User: The target is a core-binding (CB) domain-containing protein from Hyphomicrobiales.

Target sequence: MKLIDVIDAYLSLQLSLGMRFESAHRLLRQFARAMGDVRMDEIRPQNVAEFLRGAGPLSATWALKHSVLSGLYRFAIAIQLVNGR

Starting binder: PSKEELEGLKNLMKEKLKTPEEFEKFKKKLVKYPVNEGFVESEEKAESILKNLDREALIIDAYNWAGEDEDFYEFIIKLLEEN

Predicted starting complex, target first:
Amino acid sequence: MKLIDVIDAYLSLQLSLGMRFESAHRLLRQFARAMGDVRMDEIRPQNVAEFLRGAGPLSATWALKHSVLSGLYRFAIAIQLVNGR
Amino acid sequence: PSKEELEGLKNLMKEKLKTPEEFEKFKKKLVKYPVNEGFVESEEKAESILKNLDREALIIDAYNWAGEDEDFYEFIIKLLEEN
């Protein structure tokens, strides 16, 4: 499943639930641009690490950004289970 | 924000967070931003991430974060001015 499609679905769900989350959504759009036109399963841990390093080296900010990406991946797993794939 | 505004933030934090009690009270209020903006699912998780920051480390993190996130800058200035 394409990364951009997963992000669009995730953002649409959160917005439909009234979760504005503007800063986290901005971060997810930046992640999509940095990874490009790829599938979720093509993204390697080093690609994520490079993205997070560009956002700053300090552990608190890094940890918060990592938490956002973890939420995206949990959502991706959940939609794969619902779709039976 | 401008570099002048970010230096002003740094100085305001130094002025407002002089005692350990003021610092800890501020950290508890600060956790609302990452929860409200979708970075973490709970204040407990946000507190865990911020738990071991001392005053100097928090000032540096806030300076850098505010430089990347105008909404964070506005939030933290408002929070500091309320105290």

Reply: However plausible, the structures and binding effects that follow are computed, not measured.

User: Binder Trp65, in helix 4, has no reliable contacts because the starting design has no dependable docking position. Does W65Y make this a better binder?

Reply: Yes, it is predicted to, and this variant becomes the parent for further swaps. Tyr65 rests against target Thr61, where a smaller ring may fit more easily.

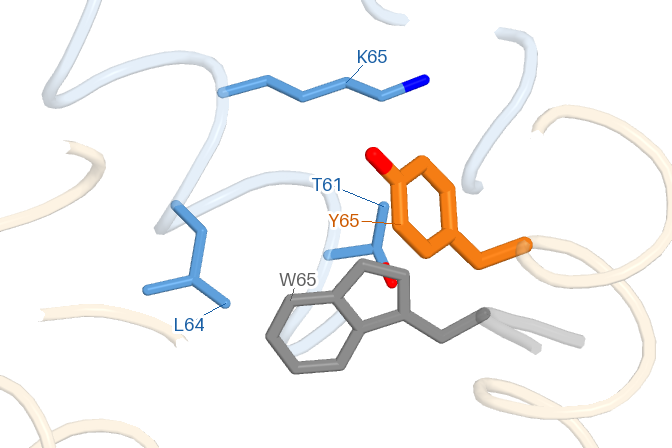
W65Y, with the old side chain gray, the new one orange, and target Thr61, Leu64 and Lys65 blue. Each close-up shows one of several predicted models, with close polar atoms joined by dashes; only those that persist from model to model count as bonds in the text.

User: Binder loop residue Asp69 forms a salt bridge with target Arg26. D69Y would impair recognition: true?

Reply: True, predicted recognition suffers, so Asp69 stays. The variant has no clear placement, perhaps because tyrosine cannot supply the negative charge.

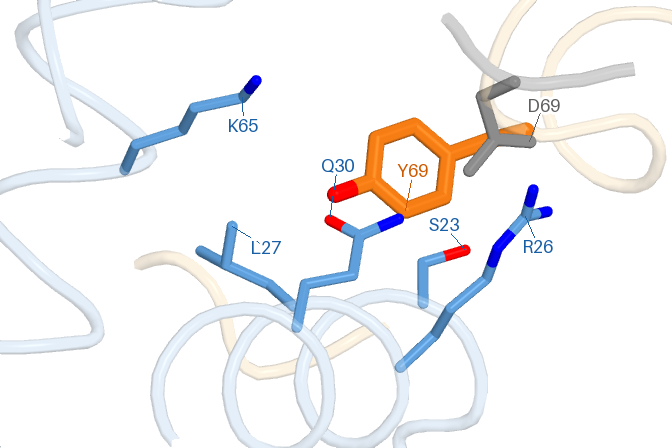
D69Y beside target Arg26 and Gln30.

User: Binder loop residue Phe39 contacts target Ser23, Leu64 and Val68, and its backbone hydrogen-bonds to Ser67. Would the F39M variant bind weaker than the parent, or stronger?

Reply: Much weaker, by prediction. Docking becomes uncertain, suggesting that a flexible chain cannot replace the broad ring on this largely hydrophobic patch.

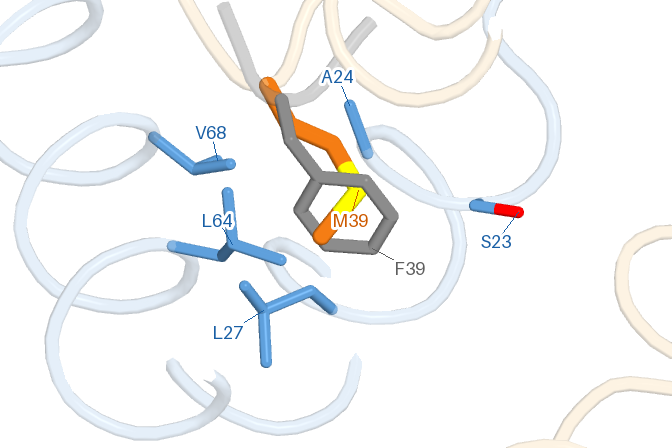
F39M near target Ser23, Leu64 and Val68.

User: Binder loop residue Val40 grazes target Leu64 and Ser67, while Leu50 in binder helix 3 grazes target Ala60. Tell me whether V40N/L50F leaves binding better or worse.

Reply: Far worse, as modelled, with no convincing complex. Added polarity or added bulk could be responsible, but the swaps cannot be separated.

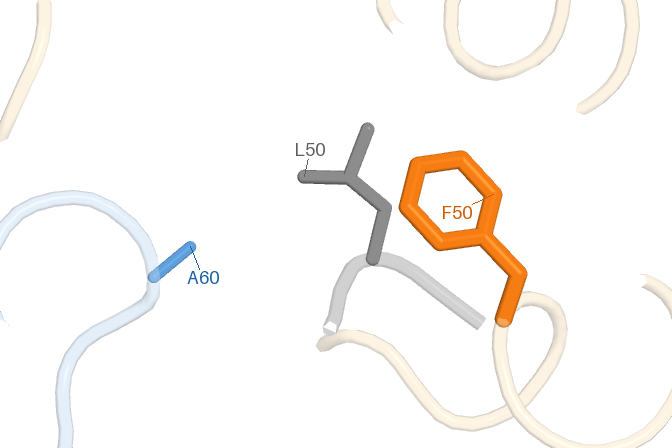
L50F near target Ala60, with the variant overlaid on the parent's pose.

User: Pro34, in binder helix 2, lies against target Leu64. Estimate whether P34Y improves, impairs or maintains binding.

Reply: It likely improves predicted binding greatly, and is carried forward. Tyr34 still meets target Leu64, but contacts shift elsewhere. The binder gains them with target Leu27, Gly56 and Ser59, and loses some with Ser23, Ala60 and Leu64. Replacing rigid proline with a large ring may reseat the binder.

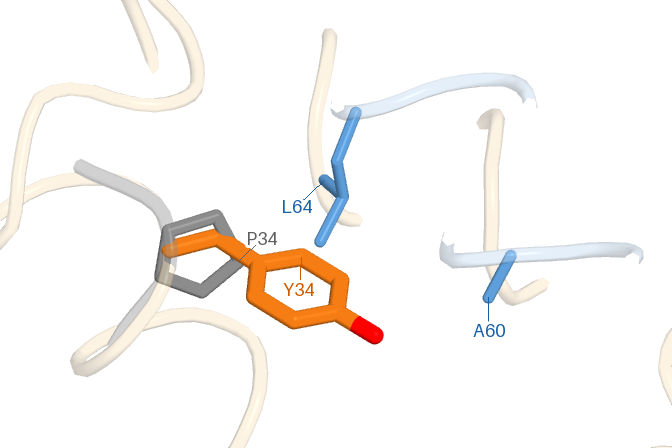
P34Y beside target Ala60 and Leu64.

User: Binder Tyr65 touches target Thr61. What's the effect of reverting it with Y65W?

Reply: Negative, and strongly so in the prediction. Trp65 reaches target Thr61 and Leu64, but binder Asp61 loses hydrogen bonds to the target backbone at Ser59 and Ala60. The bigger ring probably crowds that arrangement.

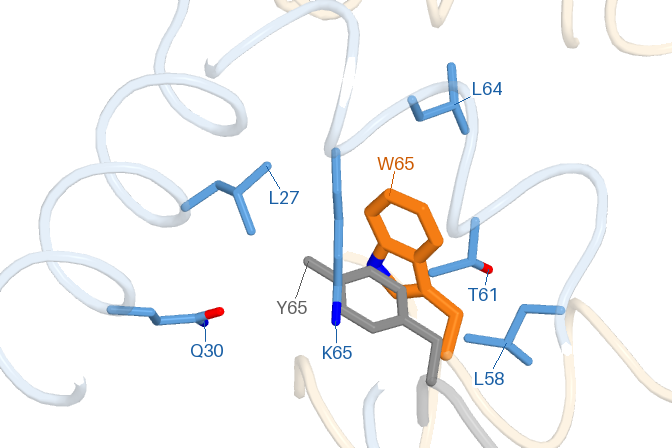
Y65W among target Thr61, Leu64 and Lys65.

User: Glu68, in binder helix 4, touches target Gly54, hydrogen-bonds to the Ala55 backbone and pairs with Lys65. Does E68F make a better binder?

Reply: No, a far worse one is predicted. Phe68 lies against target Leu27, Gln30 and Phe51 instead, and binder Asn64 loses hold of target Gly56 and Pro57. The new packing apparently cannot repay the lost polar bonds.

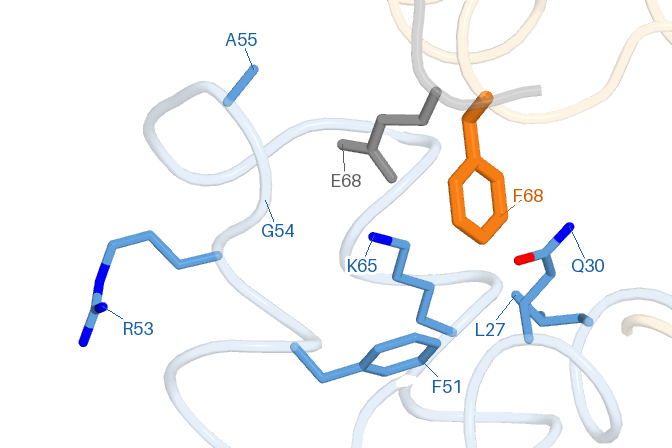
E68F with target Leu27, Phe51, Ala55 and Lys65.

User: Glu37, in binder helix 2, hydrogen-bonds to target Ser23's side chain and backbone, and shares a backbone bond with Ala24. E37A would impair recognition: true?

Reply: True, computed recognition falls sharply. Ala37 keeps only the bond to target Ala24, so glutamate's grip on Ser23 seems important.

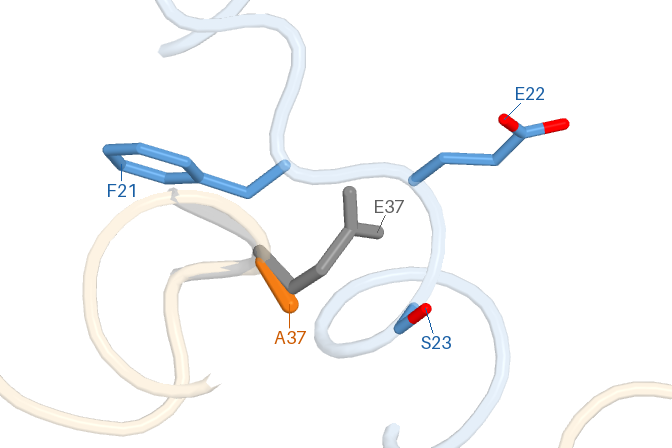
E37A near target Phe21, Glu22 and Ser23.

User: Binder loop residue Gly38 lightly brushes target Phe21, Ala24 and Val68. Would G38L bind weaker or stronger?

Reply: Much weaker is the expectation, with no settled binding position. Leucine may lack room here, or disfavor a backbone turn that glycine allows.

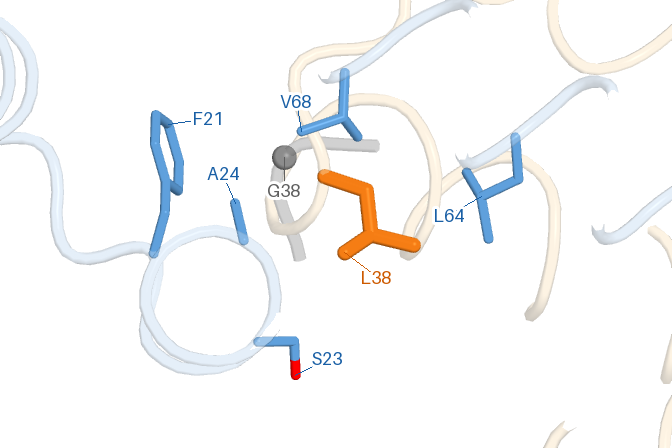
G38L among target Phe21, Ala24 and Val68.

User: Asp61, in binder helix 4, sits along target Leu58 through Thr61, hydrogen-bonding to the Ser59, Ala60 and Thr61 backbone and the Thr61 side chain. Binder Glu68 holds target Gly54, Ala55 and Lys65. Does D61M/E68G leave binding better or worse?

Reply: Far worse, by prediction, and the docking is unreliable. Two acidic side chains disappear together, so this variant cannot apportion the blame.

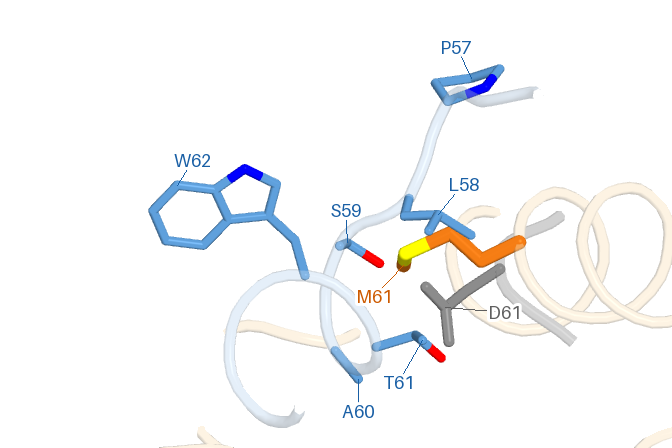
D61M near target Ser59, Ala60 and Thr61, with the variant overlaid on the parent's pose.

User: Binder Tyr34 and Phe39 share target Leu64, and Phe39 also meets target Ser23, Leu27, Ser67 and Val68. Estimate whether Y34L/F39H improves, impairs or maintains binding.

Reply: It likely impairs modelled binding severely, leaving no trustworthy complex. A smaller side chain and a more polar ring may cover the hydrophobic patch poorly, though either swap could dominate.

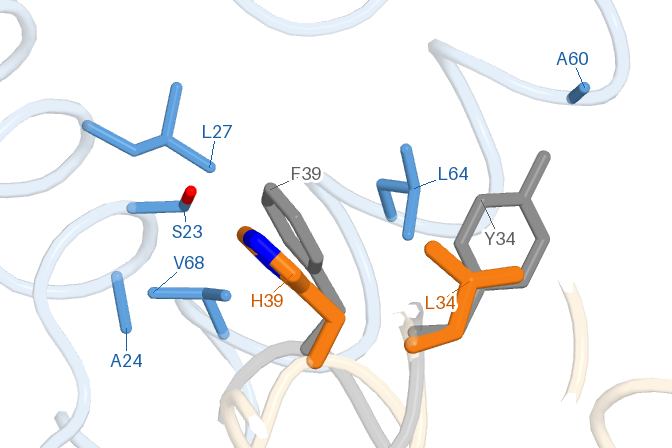
Y34L/F39H around target Leu27, Leu64 and Val68.

User: Binder Asp61 hydrogen-bonds to target Ser59 through Thr61. What's the effect of D61V?

Reply: Negative, with a large predicted loss and no clear placement. Aspartate probably caps the exposed backbone NH groups at the start of a target helix, which valine cannot do.

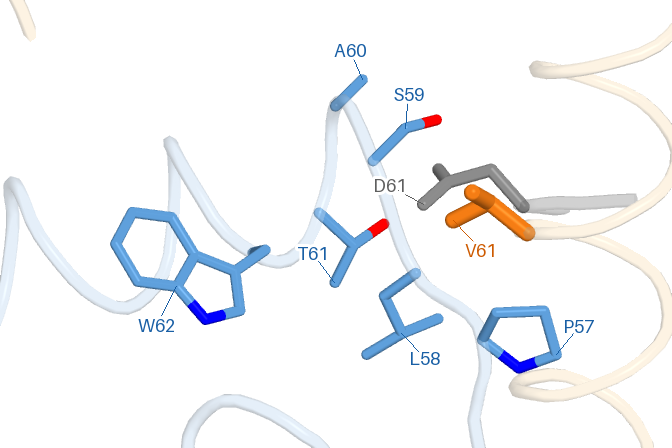
D61V near target Ser59, Ala60 and Thr61, with the variant overlaid on the parent's pose.

User: Does replacing that same hydrogen-bonding aspartate through D61M alone make a better binder?

Reply: No, a much worse one, as computed, again without dependable docking. This swap is damaging even with binder Glu68 intact, which supports the capping explanation.

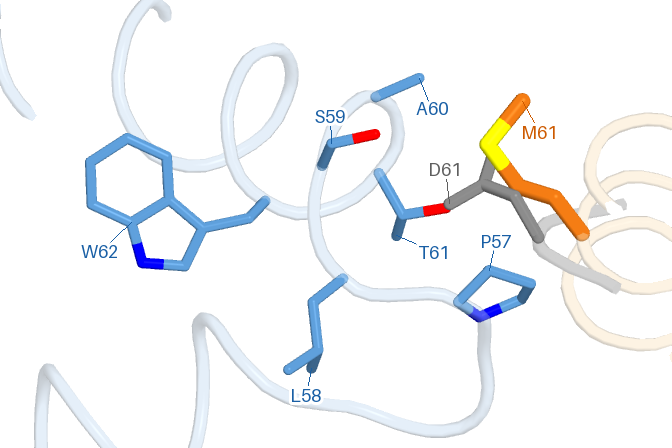
D61M beside target Ser59, Ala60 and Thr61.

User: Asp71, in binder helix 5, leans on target Arg26 and forms a salt bridge with it. D71E would impair recognition: true?

Reply: Not true; predicted recognition improves, and Glu71 joins the parent. It keeps both interactions, while binder Asp69 now also presses against target Arg26. The extra carbon may let these residues nest more comfortably.

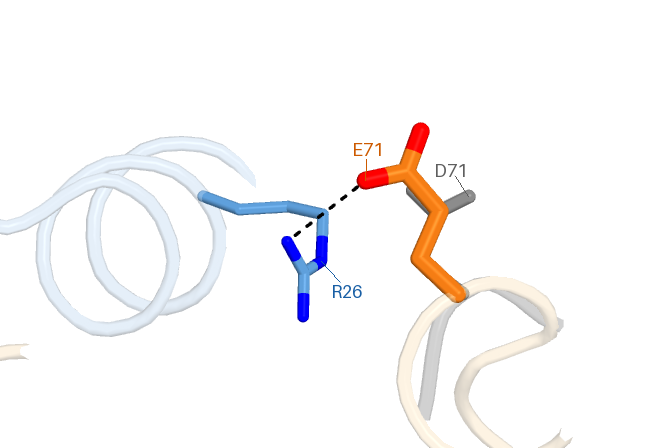
D71E beside target Arg26.

User: Ile60, in binder helix 4, only skims target Pro57. Would I60L bind weaker or stronger?

Reply: Probably neither; the predictions are roughly equal, so Ile60 stays. Leucine makes the same faint contact, as might be expected of a similar side chain at the rim.

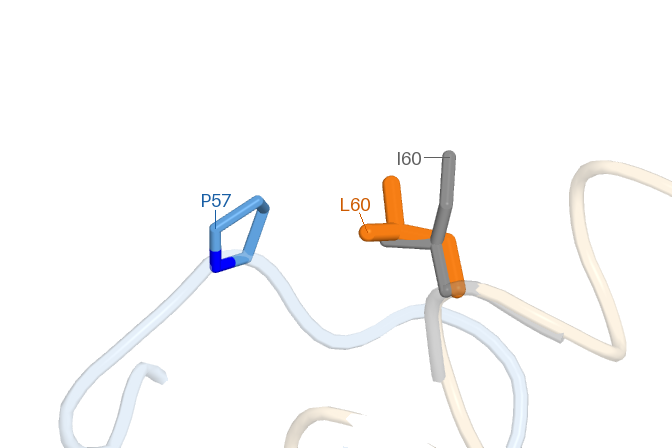
I60L beside target Pro57.

User: Binder Glu71 has both packing and a salt bridge with target Arg26. Tell me whether E71I leaves binding better or worse.

Reply: Neither; modelled binding looks about equal, and the parent keeps Glu71. Isoleucine contacts target Arg26 without the bridge, suggesting that packing matters more than charge at this position.

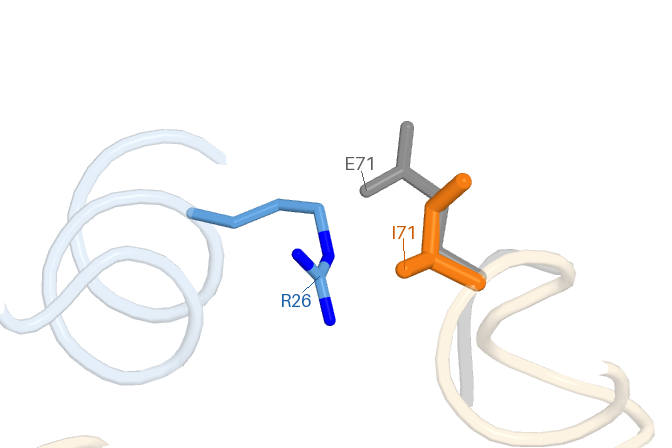
E71I beside target Arg26.

User: Neither Pro1, at the binder's tip, nor Phe75, in its helix 5, consistently touches the target. Estimate whether P1M/F75D improves, impairs or maintains binding.

Reply: It likely improves computed binding, and both swaps are kept. Met1 makes no lasting contact, and Asp75 just brushes target Ser23. Binder Tyr65 gains contact with target Lys65, while binder Phe39 loses target Val68. These changes don't clearly explain the gain, and neither swap can be credited alone.

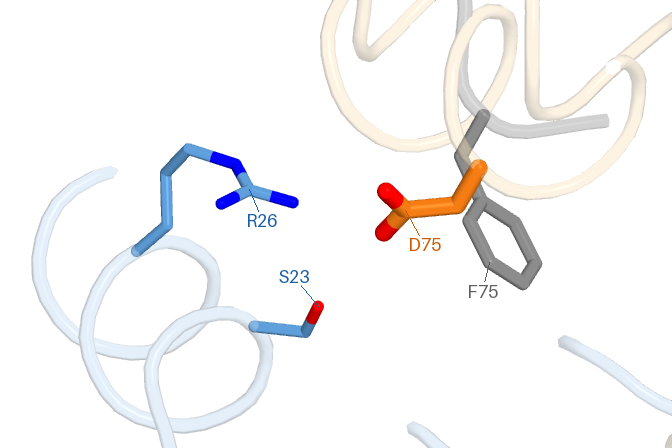
F75D near target Ser23 and Arg26.

User: Binder Phe39 now meets target Ser23, Leu27, Leu64 and Ser67, and binder Ile60 skims target Pro57. What's the effect of F39R/I60Y?

Reply: Negative, heavily so by prediction, with no reliable complex. Placing a charge against the target's leucines is a plausible cause, but the bulkier Tyr60 on the binder may contribute.

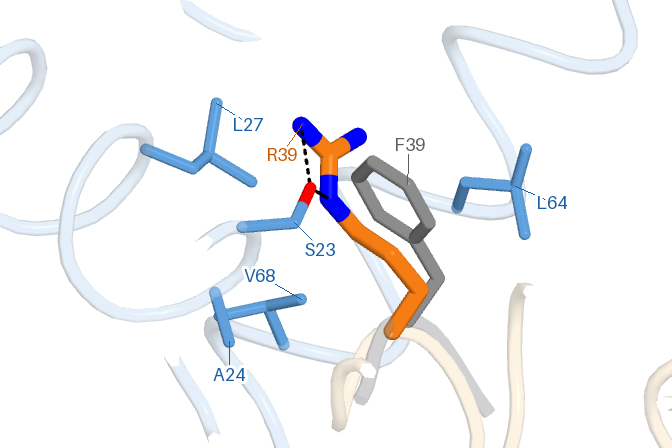
F39R among target Ser23, Leu27 and Leu64.

User: Which design comes out best overall?

Reply: The one carrying P1M/P34Y/W65Y/D71E/F75D. It has a confidently modelled interface and is predicted to bind far better than the start.

Final sequence: MSKEELEGLKNLMKEKLKTPEEFEKFKKKLVKYYVNEGFVESEEKAESILKNLDREALIIDAYNYAGEDEEFYEDIIKLLEEN

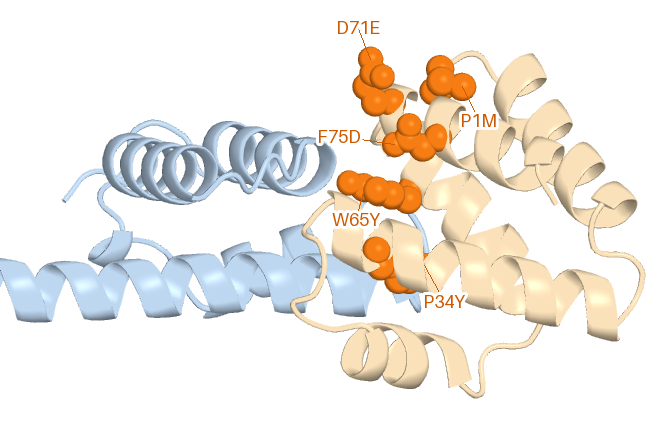
The final complex, with the target pale blue, the binder pale orange and the changed side chains as orange spheres.

User: What does this target want from a binder?

Reply: The predictions favor aromatic rings at binder positions 34 and 39, tyrosine and phenylalanine respectively, around target Leu64, with glycine at binder position 38. At binder position 65, they prefer tyrosine to tryptophan against target Thr61.

They also favor well-placed acidic side chains on the binder: Glu37 at target Ser23, Asp61 at target Ser59 through Thr61, Glu68 at target Lys65, and Asp69 at target Arg26. Binder position 71 accepts glutamate or isoleucine, and position 60 isoleucine or leucine.

They disfavor trading those four acidic anchors for nonpolar or aromatic residues, crowding the glycine site, or giving up the ring of binder Phe39.